The target is glutathione peroxidase from Polynucleobacter: MTFPRLQDEAPQNLCQYQSKVIMVVNTASFCGFSSQYEGLEKIYAKYQDQGFVVLGFPSNDFGHQEPGSNKAIADVCKNTYDVKFPMFAKSVVSGNNPNPLFKMLIAKTGTTPKWNFYKYSIDRNGNAIASFGSMTKPTSSSITNKIEKLLGEKVQ

The starting binder is a nanobody (VHH), numbered sequentially along its chain: QVQLQESGGGLVQAGGSLRLSCAASGSIPRIVQWDWDRQAPGKQRELVATITDGGYAEYADSVKGRFTISRDNAKNTVYLQMNSLKPEDTAVYYCNAKALVSEYVPKDYWGQGTQVTVSS

Folding the sequences together gives this model.
């Protein structure tokens, strides 16, 4: 799967994250949960050297809370939250035609994102393992325990 | 400037119910999310329930099935219906509104808190 990078729309093949534990998050700048960018940075920084990555997918699907351009989104990520994990260009993550990644996540976990800052974990073999709702903080034990378990599993 | 006022707290027997209210007044910006947090003595503040302007509601596991968050947009008021109360629910309950004041991330506004005490 290939998605445009948030900052410049350069195509990014997700195969570059092969064998990593991945957390996929649908985001929005004007959401009441947007402070979760800070927690996402914390877990990214803590676990990235062990093979963990966060992938951020901005979307305007919920409450019209990401109405701006990709540039405006990138400015919020950089200037307000100093986001260092990969972010992608705005896309649709719900409804009849979500982007291909979210289509796969929904099919494999049985969970459609119902609001901004849903989180999906993918193991080192590319299997979608769990989903977490908007209220679940990135630094919560339910998330960090899952990350650590998946990081300890062997690539097949 | 928006001001938040909680009401409805008090002393109640275990198994009882309370309904908390939090009303916004003043120059009310676009509120995109209401939260109820609580803080028991010696414990960290805990997010208990949230409701968004799109109608999405979510609850902490400790209160699921017992607490219900709701809102009345015409009154700029959020409610927390607390049923089957336990001594463990004893805390100061805080109302939080997250509002768009500019094109930046939402700003938090907090009430002063209301005490809920559940006797055994």
């Amino acid at each position: 799967m290939t998605f445009p990078r948030l900052q410049d729309e350069a195509p990014q093949n997700l195969c570059q994250y092969q064998s990593k534990v991945i957390m996929v998050v649908n985001t929005a700048s004007f959401c009441g949960f947007s402070s979760q960018y800070e927690g996402l940075e914390k877990i990214y920084a803590k676990y990235q050297d062990q093979g963990f990555v966060v992938l951020g997918f901005p979307s305007n699907d919920f409450g019209h809370q990401e109405p701006g351009s990709n540039k405006a989104i990138a400015d919020v990520c950089k200037n307000t939250y100093d986001v260092k994990f990969p972010m992608f260009a705005k896309s649709v993550v719900s409804g009849n035609n979500p982007n291909p990644l979210f289509k796969m996540l929904i099919a494999k976990t049985g969970t459609t994102p119902k609001w901004n800052f849903y989180k999906y974990s993918i193991d080192r073999n590319g299997n979608a393992i769990a989903s977490f709702g908007s209220m679940t903080k990135p630094t919560s034990s339910s998330i960090t325990n899952k990350i650590e378990k998946l990081l300890g599993e062997k690539v097949q | 400037q928006v001001q938040l006022q909680e009401s409805g707290g008090g002393l109640v027997q275990a198994g009882g119910s309370l309904r908390l209210s939090c009303a916004a007044s003043g120059s009310i910006p676009r509120i995109v999310q209401w939260d109820w947090d609580r803080q028991a003595p010696g414990k960290q503040r805990e997010l208990v329930a949230t409701i968004t302007d799109g109608g999405y509601a979510e609850y902490a596991d400790s209160v699921k099935g017992r607490f219900t968050i709701s809102r009345d947009n015409a009154k700029n008021t959020v409610y927390l219906q607390m049923n089957s109360l336990k001594p463990e629910d004893t805390a100061v309950y805080y109302c939080n509104a997250k509002a768009l004041v500019s094109e930046y991330v939402p700003k938090d506004y907090w009430g002063q808190g209301t005490q809920v005490t559940v006797s055994s």

All structures, and all effects on binding inferred from them, are computed predictions rather than measurements.

The first variant combines Q33E, Y56T, E103D and P106Q. In the starting binder, Gln33 of CDR1 contacts target Gly32 and Phe33, while Tyr56 of CDR2 lies against target Lys114, Trp115, Tyr118 and Ser134 and hydrogen-bonds to Tyr118. In CDR3, Glu103 grazes target Phe30, and Pro106 rests on Phe30 and Cys31. With these mutations, predicted affinity falls sharply. The variant cannot be placed reliably on the target, and no single mutation can be blamed. The starting design remains the parent sequence.

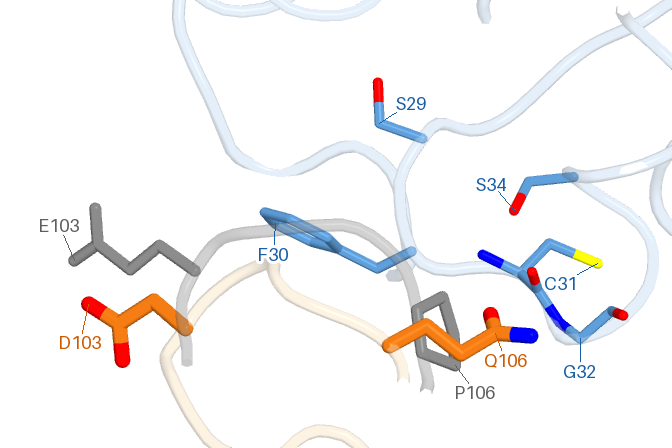
P106Q and E103D, overlaid on the parent pose near target Phe30 and Cys31, with old side chains gray, new ones orange and target residues blue. Dashes in these pictures mark polar contacts in a single prediction; some don't hold up in repeat predictions, and the text doesn't count them.

Q33I alone replaces the binder glutamine that contacts target Gly32 and Phe33. According to the model, it likely diminishes binding. No dependable pose emerges, but a branched, nonpolar isoleucine may fit this target loop less well than a flexible, polar glutamine.

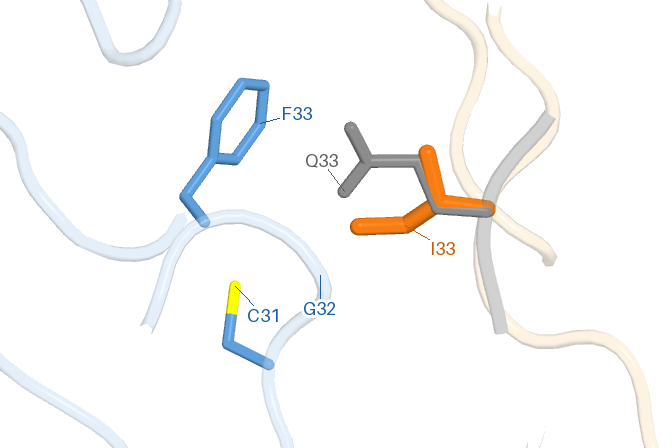
Q33I, overlaid on the parent pose beside target Cys31, Gly32 and Phe33.

Y56L puts an aliphatic side chain in place of the binder tyrosine that meets target Trp115 and hydrogen-bonds to Tyr118. Following this mutation, the nanobody is predicted to bind more weakly. Its new contacts are uncertain. Leucine has neither the ring nor the hydroxyl, which suggests that hydrophobicity alone is insufficient here.

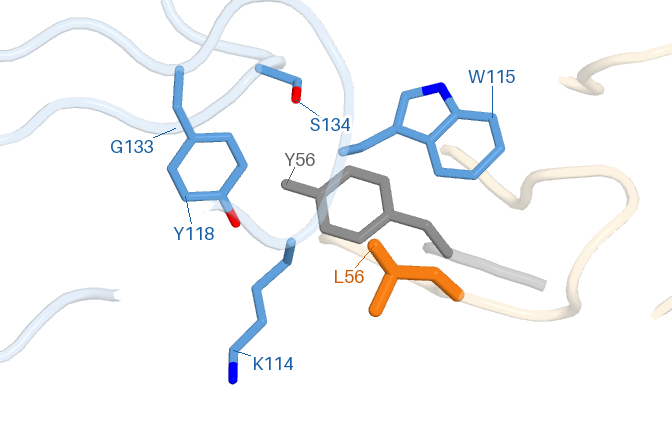
Y56L near target Lys114, Trp115 and Tyr118.

Y56N exchanges the same tyrosine, with its contacts around target Trp115 and Tyr118, for a small amide. The prediction flags this variant as probably looser than the parent sequence, with no settled binding geometry. Asparagine can form hydrogen bonds, but it may be too short to cover the surface that the ring occupies.

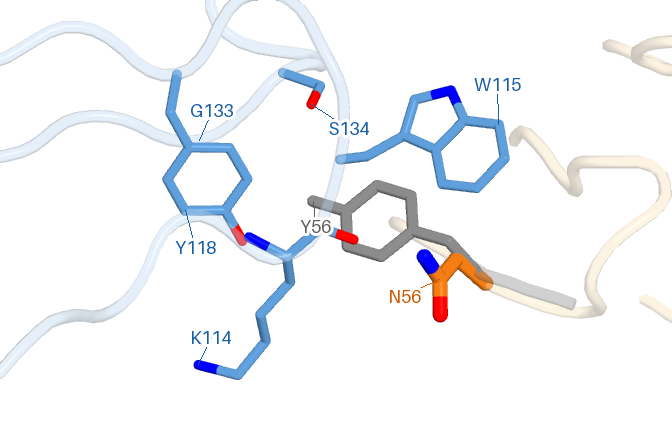
Y56N, overlaid on the parent pose near target Lys114, Trp115 and Tyr118.

Y56W offers that patch of the target a larger aromatic ring. With tryptophan in place, affinity is expected to decrease. The pose is again uncertain. Taken with the leucine and asparagine variants, this suggests that tyrosine's particular size and shape matter, beyond aromatic character or polarity.

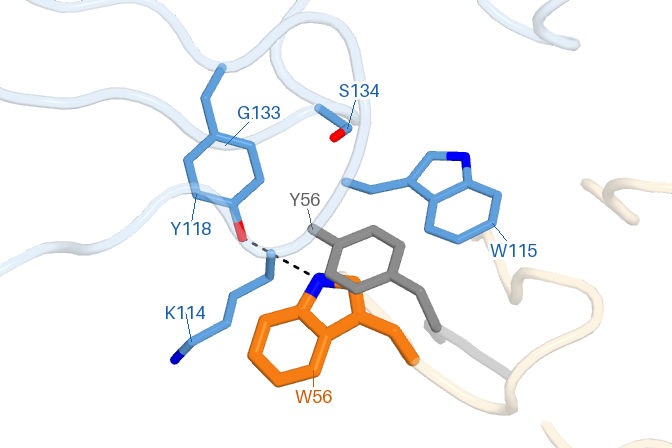
Y56W near target Trp115, Tyr118 and Ser134.

P106G removes the CDR3 proline ring that rests on target Phe30 and Cys31. The model indicates that this greatly diminishes binding, and it finds no trustworthy pose. Glycine gives up nonpolar surface and frees the backbone, so the loop may lose both a contact and its shape.

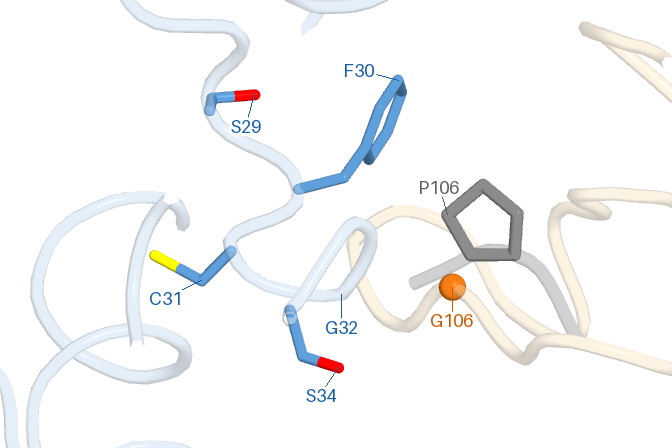
P106G beside target Phe30, Cys31 and Gly32.

The next variant carries T52Y, E58R and Y59V in CDR2, together with E103R. Binder Thr52 contacts target Trp115, and binder Glu58 lies against target Gly133 and Met135, hydrogen-bonding to the backbone of Ser134 and Met135. Binder Tyr59 and Glu103 only brush target Met135 and Phe30, respectively. After these mutations, predicted binding is far weaker. No contacts can be assigned with confidence. Crowding at position 52 and charge reversal at 58 are plausible causes, but neither is isolated.

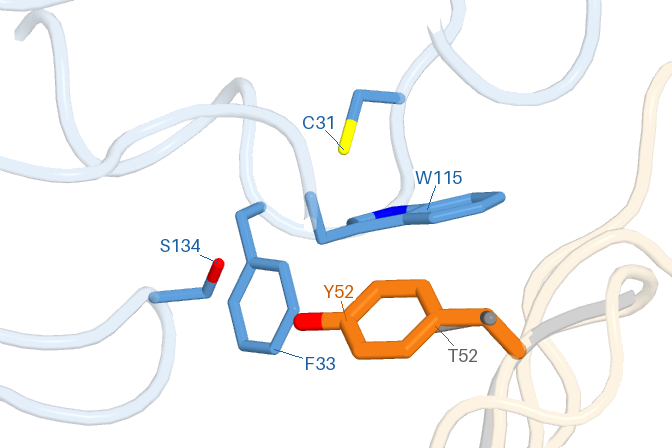
T52Y, overlaid on the parent pose near target Phe33, Trp115 and Ser134.

P106F places an aromatic side chain where the binder proline meets target Phe30 and Cys31. This variant is flagged as probably looser than the parent sequence, and its modelled placement is unreliable. Phenylalanine could in principle stack against Phe30, so the result hints that proline's compactness or backbone constraint matters more than added nonpolar area.

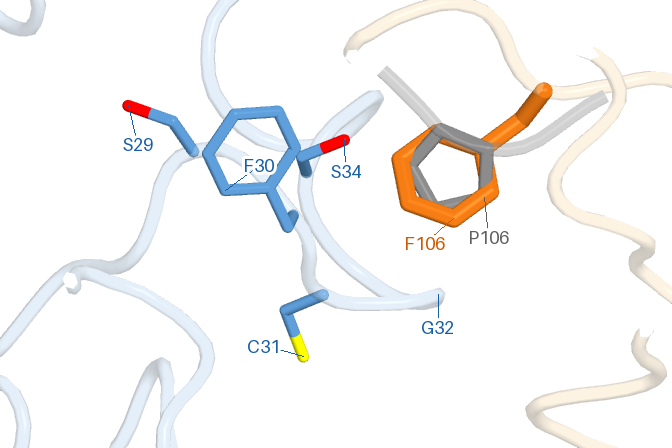
P106F beside target Phe30, Cys31 and Gly32.

V32I, T52N, E103A and P106V are introduced together. Binder Val32, in CDR1, lightly touches target Phe30, Gly32 and Gln65. Of the other binder residues, Thr52 contacts target Trp115, Glu103 grazes Phe30, and Pro106 rests on Phe30 and Cys31. With this combination, computed affinity decreases. The pose is too uncertain to explain why. Loss of the proline may contribute, as in the single mutations at that position, but its share cannot be separated.

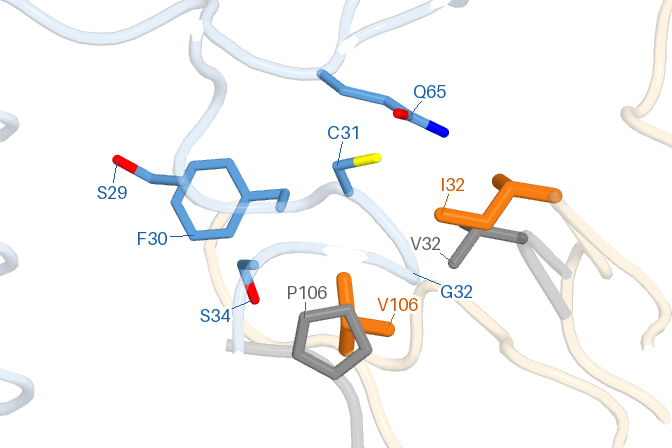
P106V and V32I near target Phe30, Cys31, Gly32 and Gln65.

Another variant combines I28S, T52A, E58D and Y59H. Binder Ile28, in CDR1, has no persistent target contact. In CDR2, Thr52 meets target Trp115, Glu58 hydrogen-bonds to the target backbone at Ser134 and Met135, and Tyr59 brushes Met135. According to the model, these mutations greatly enhance binding, and all four are carried into the new parent sequence.

Binder Ala52 still contacts target Trp115, and Asp58 keeps the Met135 contact but loses Gly133 and the backbone hydrogen bonds. His59 remains marginal, and Ser28 makes no steady contact. Elsewhere, binder Thr50 gains target Met135, binder Asp53 loses its hydrogen bond to target Gln65, and binder Tyr56 loses its Lys114 contact and its hydrogen bond to Tyr118. Smaller side chains at 52 and 58 may let CDR2 settle more comfortably, but the contacts do not readily explain so large a gain, and no single mutation can be credited.

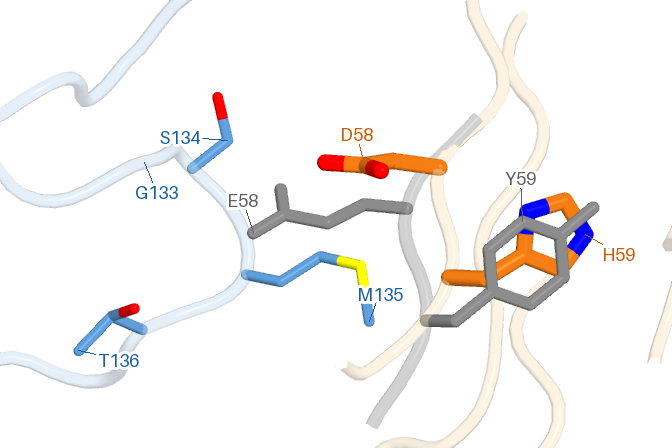
E58D and Y59H beside target Gly133, Ser134, Met135 and Thr136.

T50S, Y56G, K98I and Y104W are made on this new parent sequence. In CDR2, Thr50 contacts target Phe33 and Met135, and Tyr56 lies against Trp115. In CDR3, Lys98 meets target Gly32, while Tyr104 skims Ser29, Phe30 and Val76. Following these mutations, the nanobody is expected to bind much more weakly. No well-defined complex emerges. The substitutions at 50 and 56 both remove contact surface, a plausible cost, although the other two may also contribute.

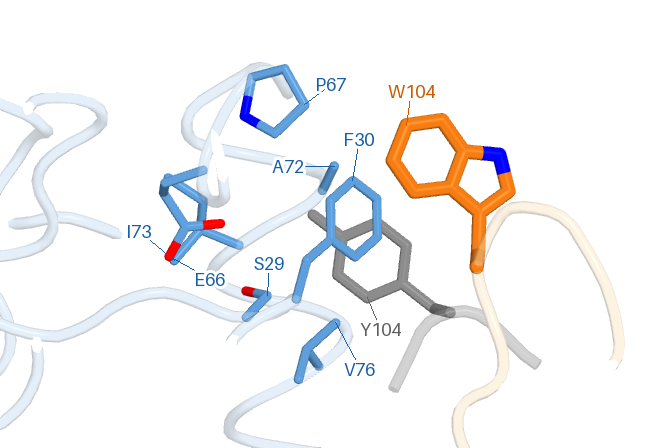
Y104W, overlaid on the parent pose near target Ser29, Phe30 and Val76.

K98T alone shortens and neutralizes the binder lysine that contacts target Gly32. The prediction marks it as probably far looser than the parent sequence. Without a reliable pose the cause is uncertain: threonine may fail to reach the target loop, or the positive charge may matter.

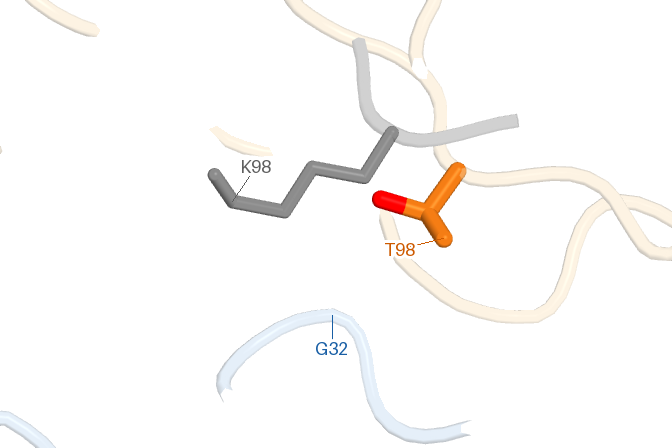
K98T beside target Gly32.

A52P replaces the binder alanine lying against target Trp115. With proline here, affinity is predicted to decrease. Pro52 keeps the Trp115 contact, but binder Tyr56 loses its own. A hydrogen bond that binder Gln33 makes to the backbone of target Gly32 in the parent complex also disappears. Proline's restricted backbone may distort CDR2 and displace neighboring contacts.

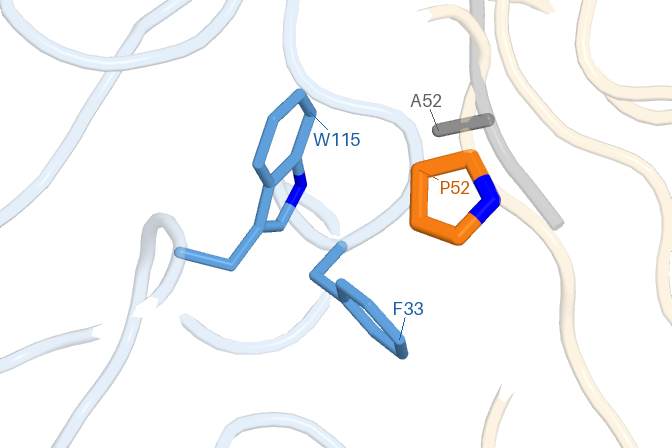
A52P near target Phe33 and Trp115.

T50D, K98R, L100Y and P106Q come next. Binder Thr50 contacts target Phe33 and Met135. In CDR3, Lys98 meets target Gly32, and both Leu100 and Pro106 rest on Phe30. By the model's account, this set strongly diminishes binding and leaves the pose unresolved. A carboxylate beside nonpolar Phe33 and Met135 could be costly, as could losing the proline, but the individual effects are unknown.

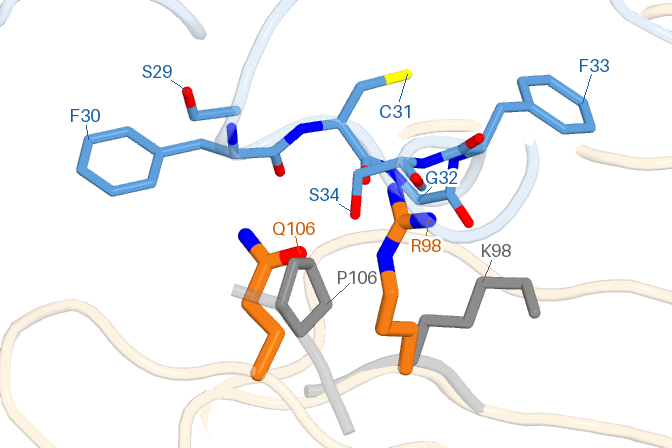
P106Q and K98R, overlaid on the parent pose near target Phe30, Gly32 and Phe33.

T50M changes only the binder threonine that contacts target Phe33 and Met135. After this mutation, the nanobody is predicted to bind more strongly, and Met50 joins the parent sequence. Methionine touches the same target residues, and its longer, flexible, nonpolar side chain probably suits them better than a short hydroxyl-bearing one. Binder Tyr56 also regains target Lys114. The improvement comes even though binder Gln33 loses its hydrogen bond to Gly32 and Pro106 loses contact with Phe30.

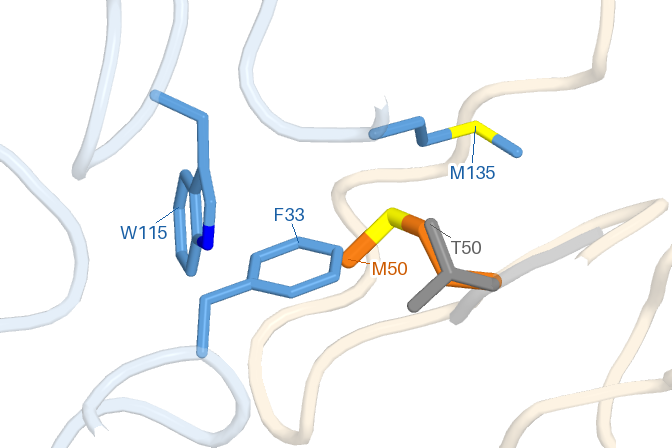
T50M among target Phe33, Trp115 and Met135.

W34M replaces a CDR1 tryptophan that has no persistent contact with the target. In predicted binding, the variant is probably indistinguishable from the parent sequence, and the mutation is not kept. Met34 likewise makes no steady target contact, which may explain the tolerance. Binder Pro106 regains target Phe30 without evident benefit.

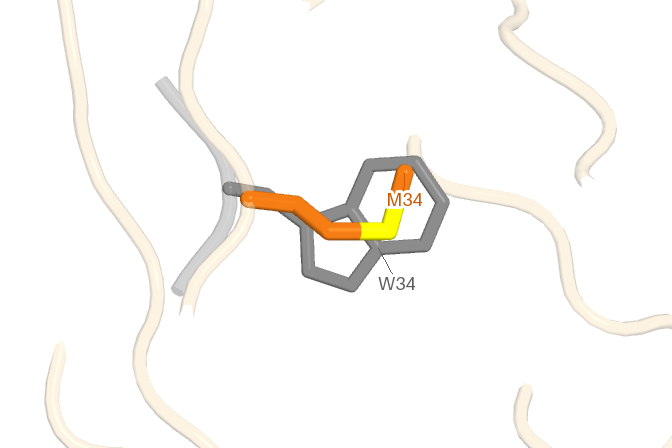
W34M, with no target residue close enough to be drawn.

Y104K substitutes a flexible, positively charged side chain for the CDR3 tyrosine, which in the current parent sequence grazes target Phe30 and Thr80. With this mutation, affinity is expected to increase, and Lys104 is retained. The lysine only brushes Phe30, while binder Pro106 returns to that residue. The same contact returns with W34M to no effect, so the contacts do not account for the gain. Lysine may simply suit the rim of the interface better than a bulky aromatic ring.

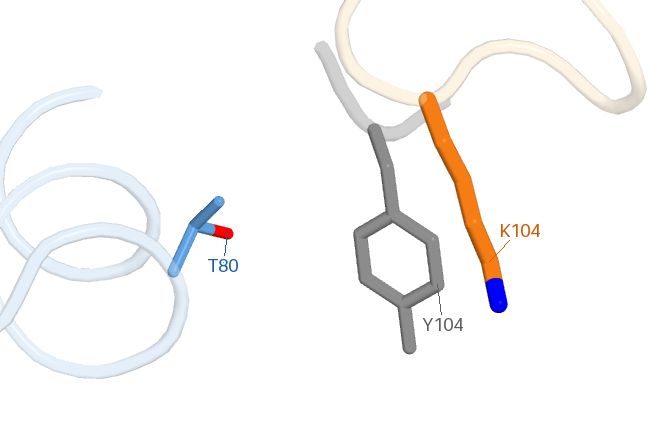
Y104K near target Thr80.

The best design overall carries I28S, T50M, T52A, E58D, Y59H and Y104K. Its interface is modelled with confidence, and its predicted binding is far stronger than that of the starting nanobody.

Its sequence is: QVQLQESGGGLVQAGGSLRLSCAASGSSPRIVQWDWDRQAPGKQRELVAMIADGGYADHADSVKGRFTISRDNAKNTVYLQMNSLKPEDTAVYYCNAKALVSEKVPKDYWGQGTQVTVSS

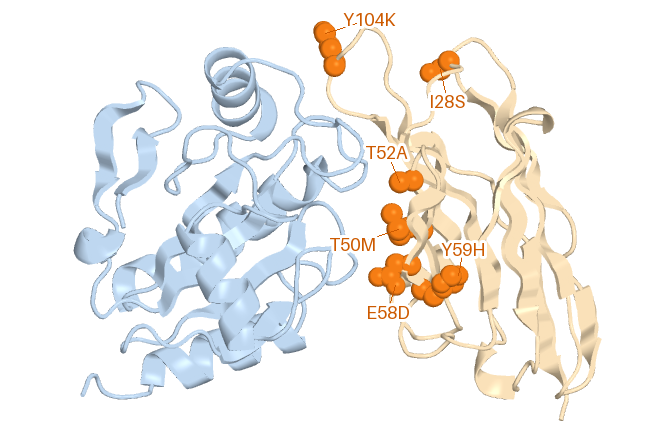
The final complex, with the target pale blue, the binder pale orange and side chains that differ from the start as orange spheres.

The predictions favor a binder that covers the target loop from Phe30 to Phe33, together with Trp115 and Met135. In CDR2, they favor a flexible nonpolar residue such as methionine at 50, which joins framework Leu47 against target Phe33 and Met135. Tyrosine is preferred at 56, against target Lys114 and Trp115. A small alanine at 52, beside Trp115, and a short aspartate at 58, beside Met135, are supported only as part of a group with Ser28 and His59. Close fit appears to matter more than preserving the starting hydrogen bonds.

Elsewhere on the binder, the predictions favor polar Gln33 against target Gly32 and Phe33, long, charged Lys98 against Gly32, and compact, rigid Pro106 against Phe30. Nonpolar Leu100 and Val105 contact target Phe30 and Tyr81, respectively, although neither is varied alone. At the rim, lysine is favored over tyrosine at 104. The changes to avoid, on these predictions, are isoleucine at 33, proline at 52, threonine at 98, and replacement of Tyr56 or Pro106, where both smaller and larger side chains fare worse.